The target is a DUF4406 domain-containing protein from Eubacteriales.

Target sequence: MKLVYICSRYRADATHTVEEAVDSALYACSVAISKGYAPIAPHLYLPRCLDDNEPAERAAGTAAGLAFLAVCDEVWQWGKTITEGMAAELARAKELGIPIKVYNTLGIPYEQWNSVKLANDPAYIAECRKAGREL

Starting binder: MNENELFFRYVLKRSQAKLEKTSDEEKAKQFEALIKQIESYMKEFSSGSGEISPSDWKELLNFIAKVFPDE

The predicted pose of the binder on its target:
């Protein structure tokens, strides 16, 4: 069974809550299971046993997450926005040569999602119609 | 549970949460319309009679992209 590291945001900001981040990561785990992967998402449980506001505990949590990532077969970047924590994980995956697959938070491969977004972009639609190209 | 059912459940949950928080009447109508469409697909899928044609799937993804453009 292949292991996959779920690389997604956790911390709240002006547009997202911790609850939304947890729900997104749980969904990513469910998708991984449906595809026959064993998902690893330390940010679902490490913040419950570490004080993320303590620099030493945050560093220990980061190191633990990177240790899990190092034994995974793949990394899934879940969402286009890369947070500081995600950047460290993606950089480590690249260093180790672990494949990174990019998804939006709905679980659609990002390349496919970009095609859908372009098909709904009025400027792009107008260009295709002017050139006689199909959407 | 298959990937389509996981997807529908998640999109439904996301849409309901966004609808509760939005004050924009146009966005609220979009979320309500998407919720109804997802619920319809989930009902058909649950009964075992529904399949999503490639054209219906494309139409659904286009609608989702309009509602969730940054996702």
């Amino acid at each position: 069974m292949k292991l996959v590291y779920i690389c997604s945001r956790y911390r709240a900001d002006a547009t997202h809550t911790v609850e939304e981040a947890v729900d997104s990561a749980l969904y990513a785990c469910s998708v991984a299971i449906s595809k026959g992967y064993a998902p690893i998402a330390p940010h679902l449980y490490l913040p419950r046993c570490l004080d993320d506001n303590e620099p030493a505990e945050r560093a220990a949590g980061t190191a633990a997450g990177l240790a899990f990532l190092a034994v995974c077969d793949e990394v899934w970047q879940w969402g286009k926005t890369i947070t500081e924590g995600m950047a460290a994980e993606l950089a480590r995956a690249k260093e180790l040569g672990i494949p990174i697959k990019v998804y939006n938070t709905l679980g659609i491969p990002y390349e496919q999602w970009n095609s859908v977004k372009l098909a709904n972009d009025p400027a792009y639609i107008a260009e295709c119609r002017k050139a006689g190209r199909e959407l | 549970m298959n990937e389509n059912e996981l997807f529908f459940r998640y999109v439904l949950k996301r849409s309901q949460a966004k609808l509760e928080k939005t004050s924009d009447e146009e966005k609220a109508k979009q979320f309500e319309a998407l919720i109804k469409q997802i619920e319809s697909y989930m009902k058909e899928f649950s009964s075992g009679s529904g399949e999503i044609s490639p054209s219906d799937w494309k139409e659904l993804l286009n609608f989702i992209a309009k509602v969730f453009p940054d996702e």

All structures and binding outcomes here are predicted by computation; none is measured.

## Design 1

Relative to the starting binder, the first baseline, L6->I/F7->Q/R14->E/K66->W probably binds worse. In the binder's first helix, F7 rests against target I108, whereas Q7 hydrogen bonds to the backbone of target L106 and G107. Binder R14 hydrogen bonds to target T105, whereas E14 puts a negative charge near target D23. Position 6 moves from target S30 to Y27, and W66 finds no steady partner. Lost nonpolar packing and charge repulsion are plausible causes, but simultaneous mutations cannot be judged separately.

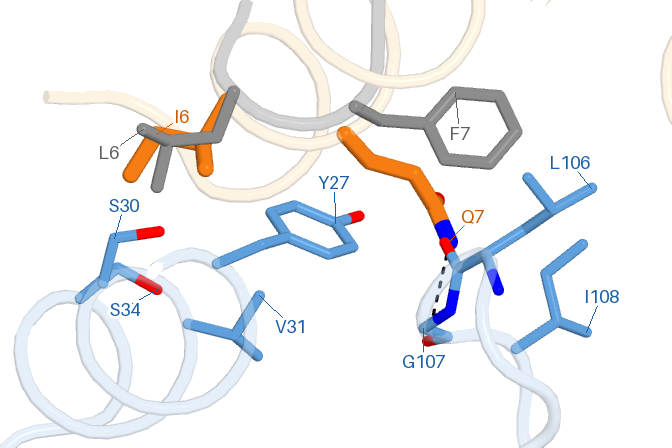
L6->I/F7->Q near target Y27, S30 and I108, with old side chains in gray, new ones in orange and target residues in blue. The close-ups each come from a single predicted structure, whose polar contacts are dashed; only those that persist from model to model count as bonds in the text.

## Design 2

The F7->E/R14->L/N62->T/K66->M variant is predicted to be a much worse binder than the baseline. Binder F7 gives up target I108, while binder R14 and N62 give up hydrogen bonds to target T105 and N120. Their replacements only graze the surface, and M66 makes no lasting contact. Binder E3 also loses its salt bridge to target K35, so the damage may be cumulative.

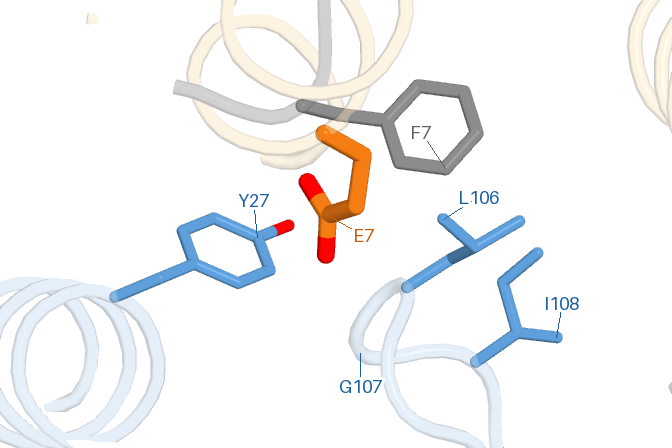
F7->E beside target Y27, L106, G107 and I108.

## Design 3

Against the target, M1->K is expected to make an essentially unchanged binder. The terminal methionine only brushes target S34, and lysine has no steady contact, so little appears to be at stake.

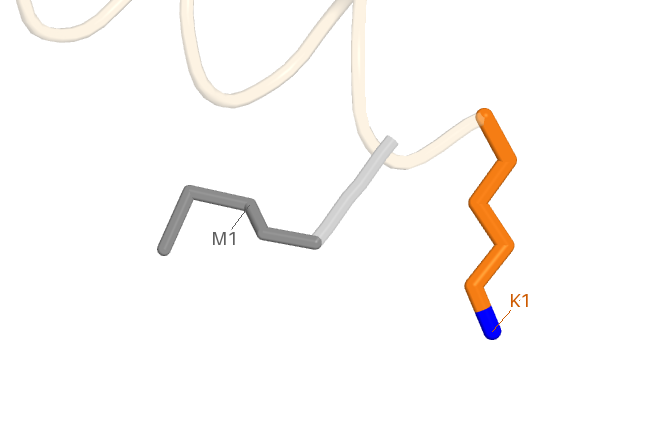
M1->K, with the old binder laid onto the new pose.

## Design 4

The predicted outcome for F7->H, compared with the baseline, is a loss. Histidine leaves target I108, lying against G107 and hydrogen bonding to Y27 instead. Binder Y10 loses target S24, and binder R14 loses its bond to target T105. A smaller, more polar ring seems a poor substitute here, even with a new hydrogen bond.

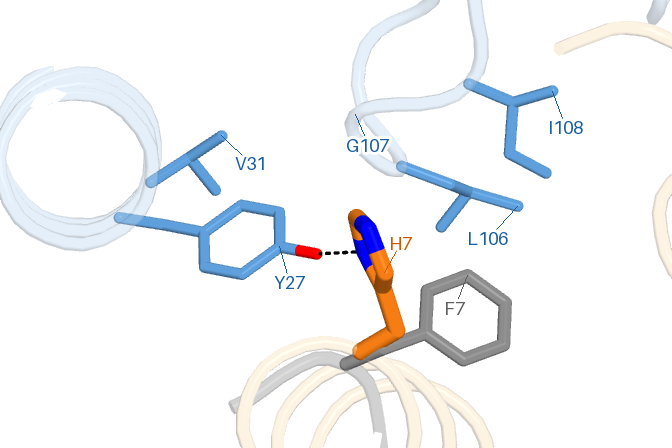
F7->H among target Y27, G107 and I108.

## Design 5

In the V11->I/R14->Y/P69->K/E71->Y variant, modelled recognition of the target is far poorer. Binder E71 ties the tail to target T105, L106 and W113, but neither Y71 nor K69 holds a steady contact. Although binder I11 and Y14 both settle against target L106, the pose shifts and binder K21 loses its salt bridge to target E20. Releasing the tail may contribute.

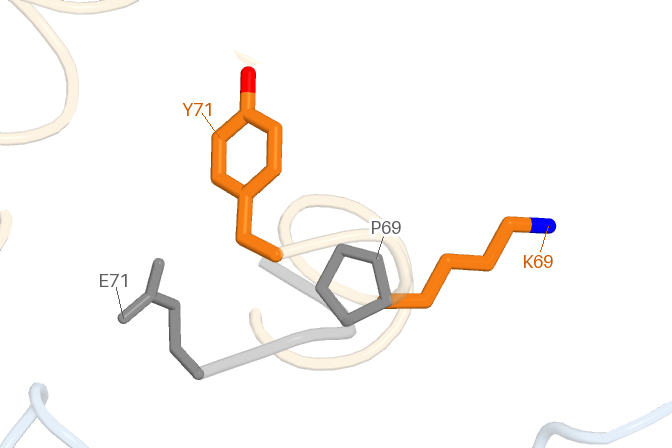
P69->K/E71->Y, with the old binder laid onto the new pose.

## Design 6

Relative to the baseline, V11->Q probably binds about the same. Either side chain merely skims target L106. Nearby, binder F7 trades target I108 for L106, while binder L6 and Y10 gain contacts with target Y27 and D23, respectively. The phenylalanine can apparently change nonpolar partners without a net cost.

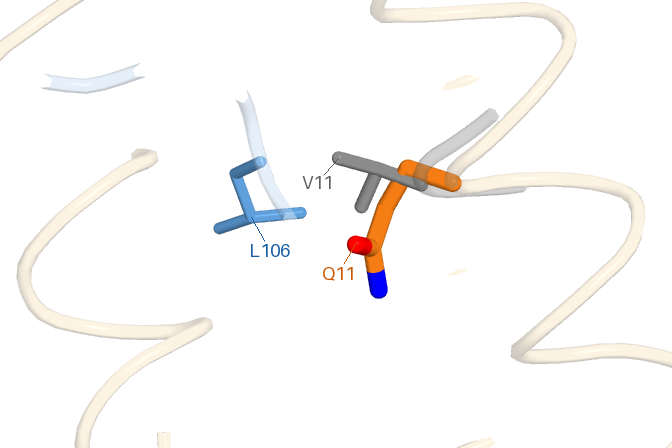
V11->Q beside target L106.

## Design 7

The E71->D variant is predicted to be a better binder than the baseline. Aspartate keeps the charge of the binder's last residue but is one methylene shorter. It retains the hydrogen bonds to target T105 and W113, and packs against target N104 and T105 in place of L106. It also bonds to the backbone of target T105 and, through its own backbone, to target K117. Elsewhere, binder K18 gains a salt bridge to target E20. The shorter acid plausibly fits this target loop more closely. This design becomes the baseline.

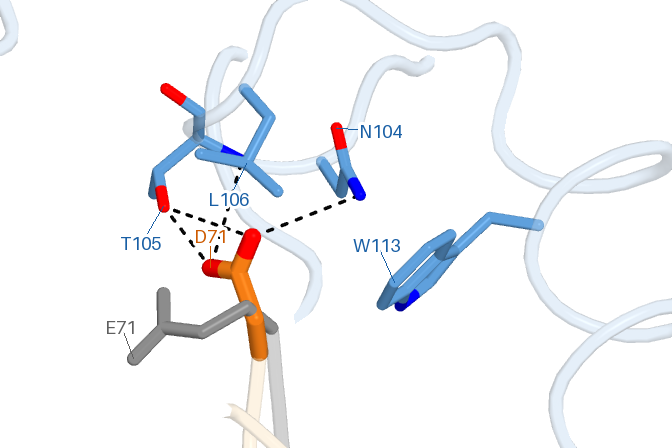
E71->D with target N104, T105, L106 and W113.

## Design 8

Against the target, L61->M is expected to leave binding about the same. Both residues lie against target V116 from the binder's third helix, suggesting that either nonpolar chain serves. Binder D71 loses its packing against target T105 without evident penalty. The baseline keeps L61.

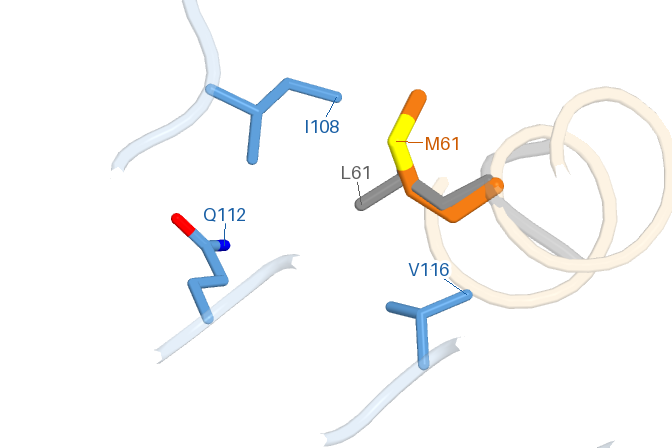
L61->M near target I108, Q112 and V116.

## Design 9

For F7->L, the computed outcome against the baseline is a loss. Leucine is still hydrophobic, but meets target L106 instead of I108. Binder R14 loses contact with target L106, and binder D71 loosens its hold on target T105. Hydrophobicity alone seems insufficient at position 7; the ring's size and flat shape may matter too.

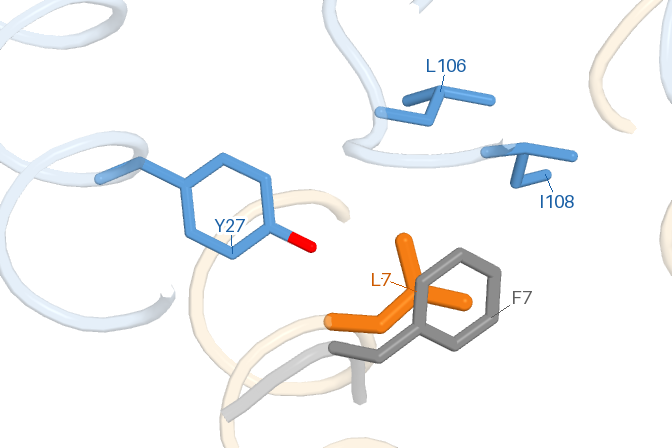
F7->L with target Y27, L106 and I108.

## Design 10

In the D71->K variant, predicted recognition of the target is poorer. Aspartate's hydrogen bonds give way to glancing contacts with target K80, T81, Y110 and K117, and binder R14 no longer bonds to target T105. A long, positive side chain probably cannot occupy the aspartate's niche, and the target's lysines may repel it.

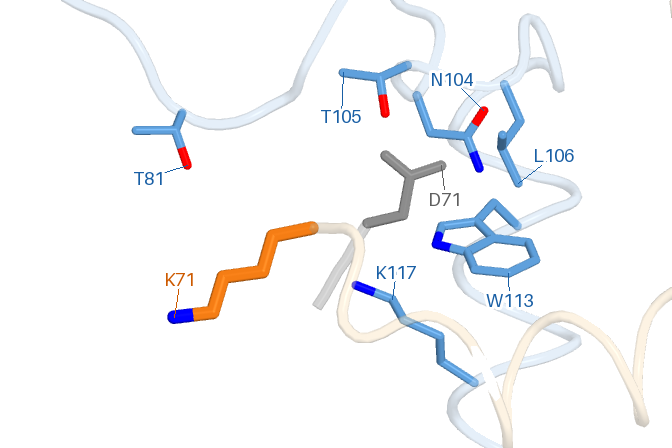
D71->K near target T81, T105, W113 and K117.

## Design 11

Relative to the baseline, L6->Q/F7->N/K13->E/K21->E probably binds much worse. Binder K13 and K21 form salt bridges with target D23 and E20, and reversing their charges removes both. Binder Q6 and N7 hydrogen bond to target S34 and Y27, but the ring against target I108 is gone. The new polar contacts apparently cannot repay the combined losses.

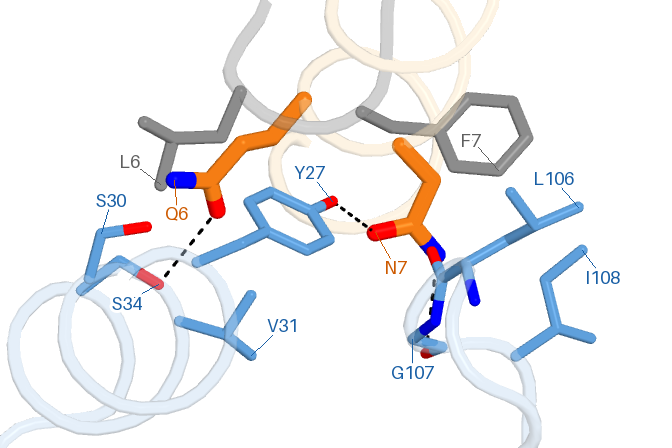
L6->Q/F7->N among target Y27, S30, S34 and I108.

## Design 12

The F7->V variant is modelled as a far worse binder than the baseline. Short, branched valine hardly reaches target Y27 and L106, and probably leaves the ring's space underfilled. Binder L61 picks up target I108 and Q112, but binder Y10, N62 and D71 all lose packing.

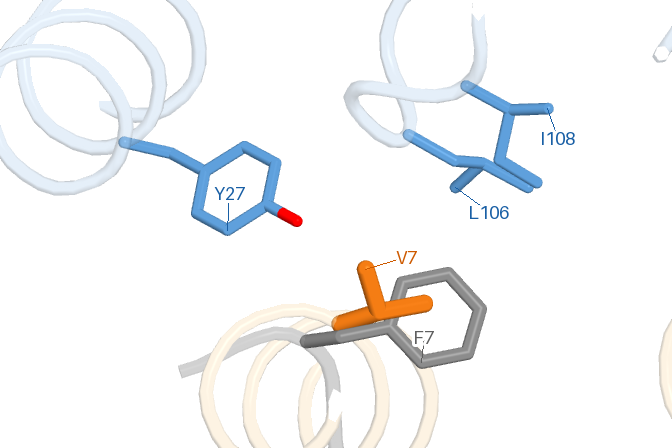
F7->V beside target Y27, L106 and I108.

## Design 13

Against the target, E3->N/Y10->M/R14->D/D71->I is expected to make a worse binder. Position 3 loses its salt bridge to target K35, position 10 its contact with target S24, and position 14 its hydrogen bond to target T105. Binder I71 nestles against target N104, L106 and W113 without aspartate's hydrogen bonds. Polar interactions disappear at several sites, so no single mutation can be blamed.

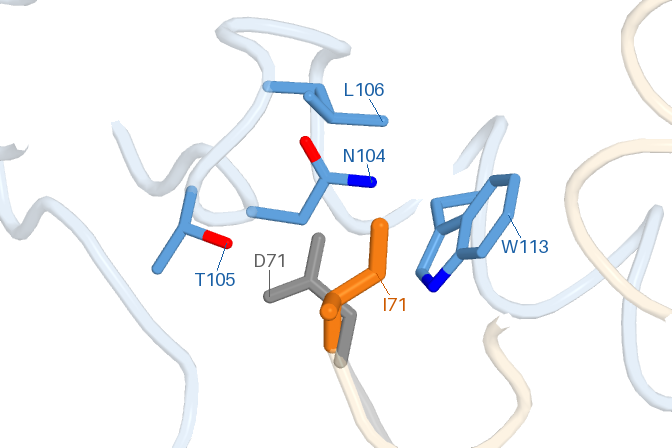
D71->I with target N104, T105, L106 and W113.

## Design 14

The predicted outcome for P69->Y, set against the baseline, is a loss. Proline only grazes target K117, and tyrosine has no stable partner. However, binder D71 loses target N104 and its bond to the T105 backbone, and binder K18 parts from target E20. Proline restricts backbone rotation, so it may help indirectly by positioning the tail.

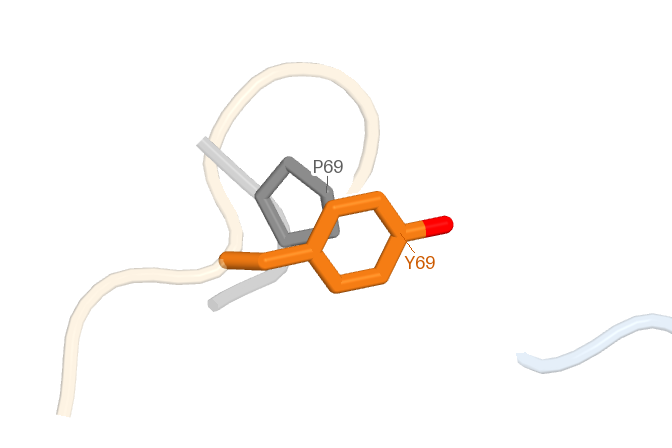
P69->Y, with no target residue close enough to be drawn.

## Design 15

In the F7->Y variant, computed recognition of the target is much poorer. Tyrosine keeps target I108 and adds L106, while binder N62 loses its packing against target N120. These contacts do not explain so large a drop. One possibility is that the added hydroxyl is costly to bury against a nonpolar surface.

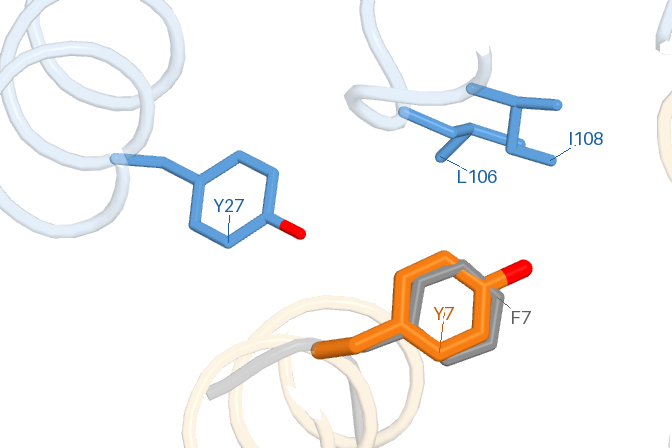
F7->Y among target Y27, L106 and I108.

## Design 16

Relative to the baseline, D70->N probably binds about the same. Neither residue engages the target steadily, so this charge seems dispensable. Binder D71 loses packing against target N104 and T105 but keeps its hydrogen bonds. The baseline retains D70.

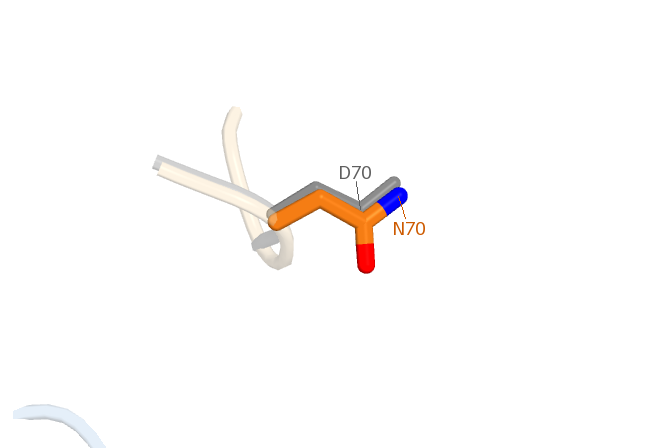
D70->N, with no target residue near enough to show.

## Design 17

The A17->R/F31->L/A65->L/D71->A variant is predicted to be a better binder than the baseline. Binder A65 touches only target W113, whereas L65 spreads across target W113, V116, K117 and N120. Binder R17 forms a salt bridge to target D23 where alanine had no partner. Position 31, in the second helix, still has no steady target contact.

There are costs: binder A71 rests on target L106 and W113 without aspartate's hydrogen bonds, binder K18 loses target E20, and binder N62 stops packing against target N120. Broader packing at position 65 and the new salt bridge plausibly outweigh these, although neither is tested alone. All four mutations enter the baseline.

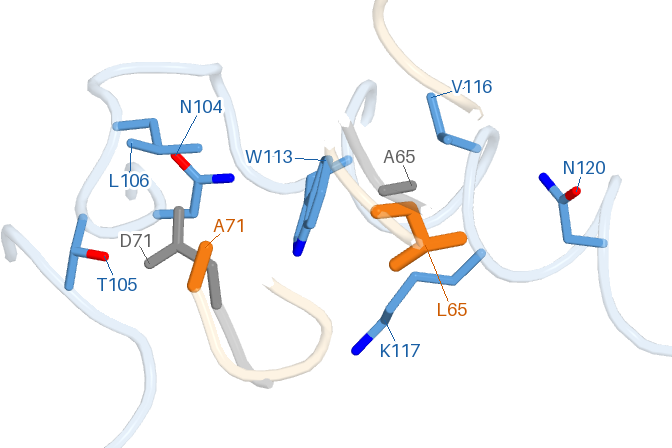
A65->L/D71->A with target L106, W113, V116, K117 and N120.

## Design 18

Against the target, Q16->K is expected to make an equivalent binder. Unlike the neighbouring binder R17, neither residue holds a target contact, which suggests that added positive charge needs a partner to be useful. Binder F68 gains a contact with target L106 without clear benefit, and the mutation is not kept.

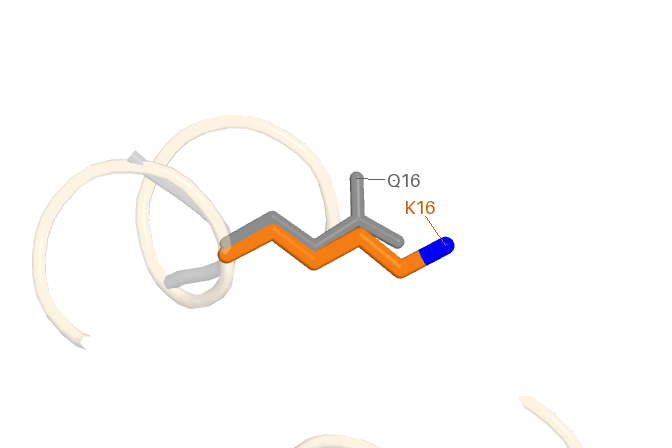
Q16->K, with no target residue close enough to appear.

## What the target wants

The best predicted binder is design 17, which differs from the start by A17->R/F31->L/A65->L/E71->A and has a confidently modelled interface.

Final binder: MNENELFFRYVLKRSQRKLEKTSDEEKAKQLEALIKQIESYMKEFSSGSGEISPSDWKELLNFILKVFPDA

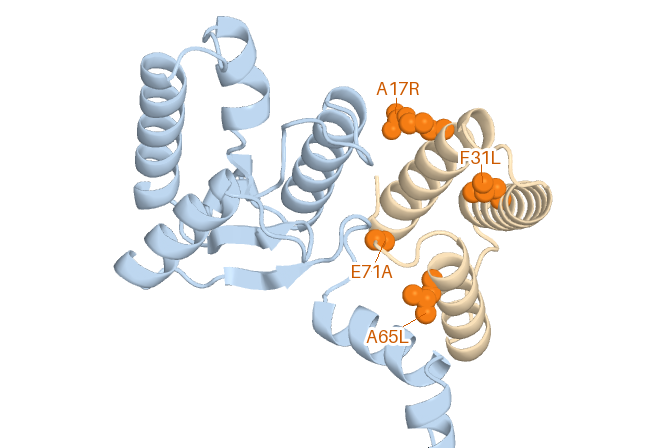
The final complex, with the target in pale blue, the binder in pale orange and side chains that differ from the start as orange spheres.

On the binder's first helix, the predictions favor phenylalanine at position 7, beside target I108. Histidine and leucine do worse there, and valine and tyrosine far worse. Binder L6 and Y10 extend the packing over target S30, S24, Y27 and L106. Around them, the favored design matches charges: binder K13 and R17 with target D23, binder K21 with target E20, and binder E3 with target K35. Binder R14 hydrogen bonds to target T105.

On the third helix, the predictions favor nonpolar side chains facing target W113 and V116: leucine or methionine at 61, the original isoleucine at 64 and leucine at 65, with binder N62 hydrogen bonding to target N120. In the tail, they favor proline at 69 and a short residue at 71, where aspartate improves on glutamate and alanine is accommodated in the best combination.

Besides replacing F7, the changes to avoid for predicted binding are tyrosine at 69, lysine at 71 and acidic residues at 13, 14 or 21. That last caution, like the support for binder R17 and L65, rests on mutations made in combination.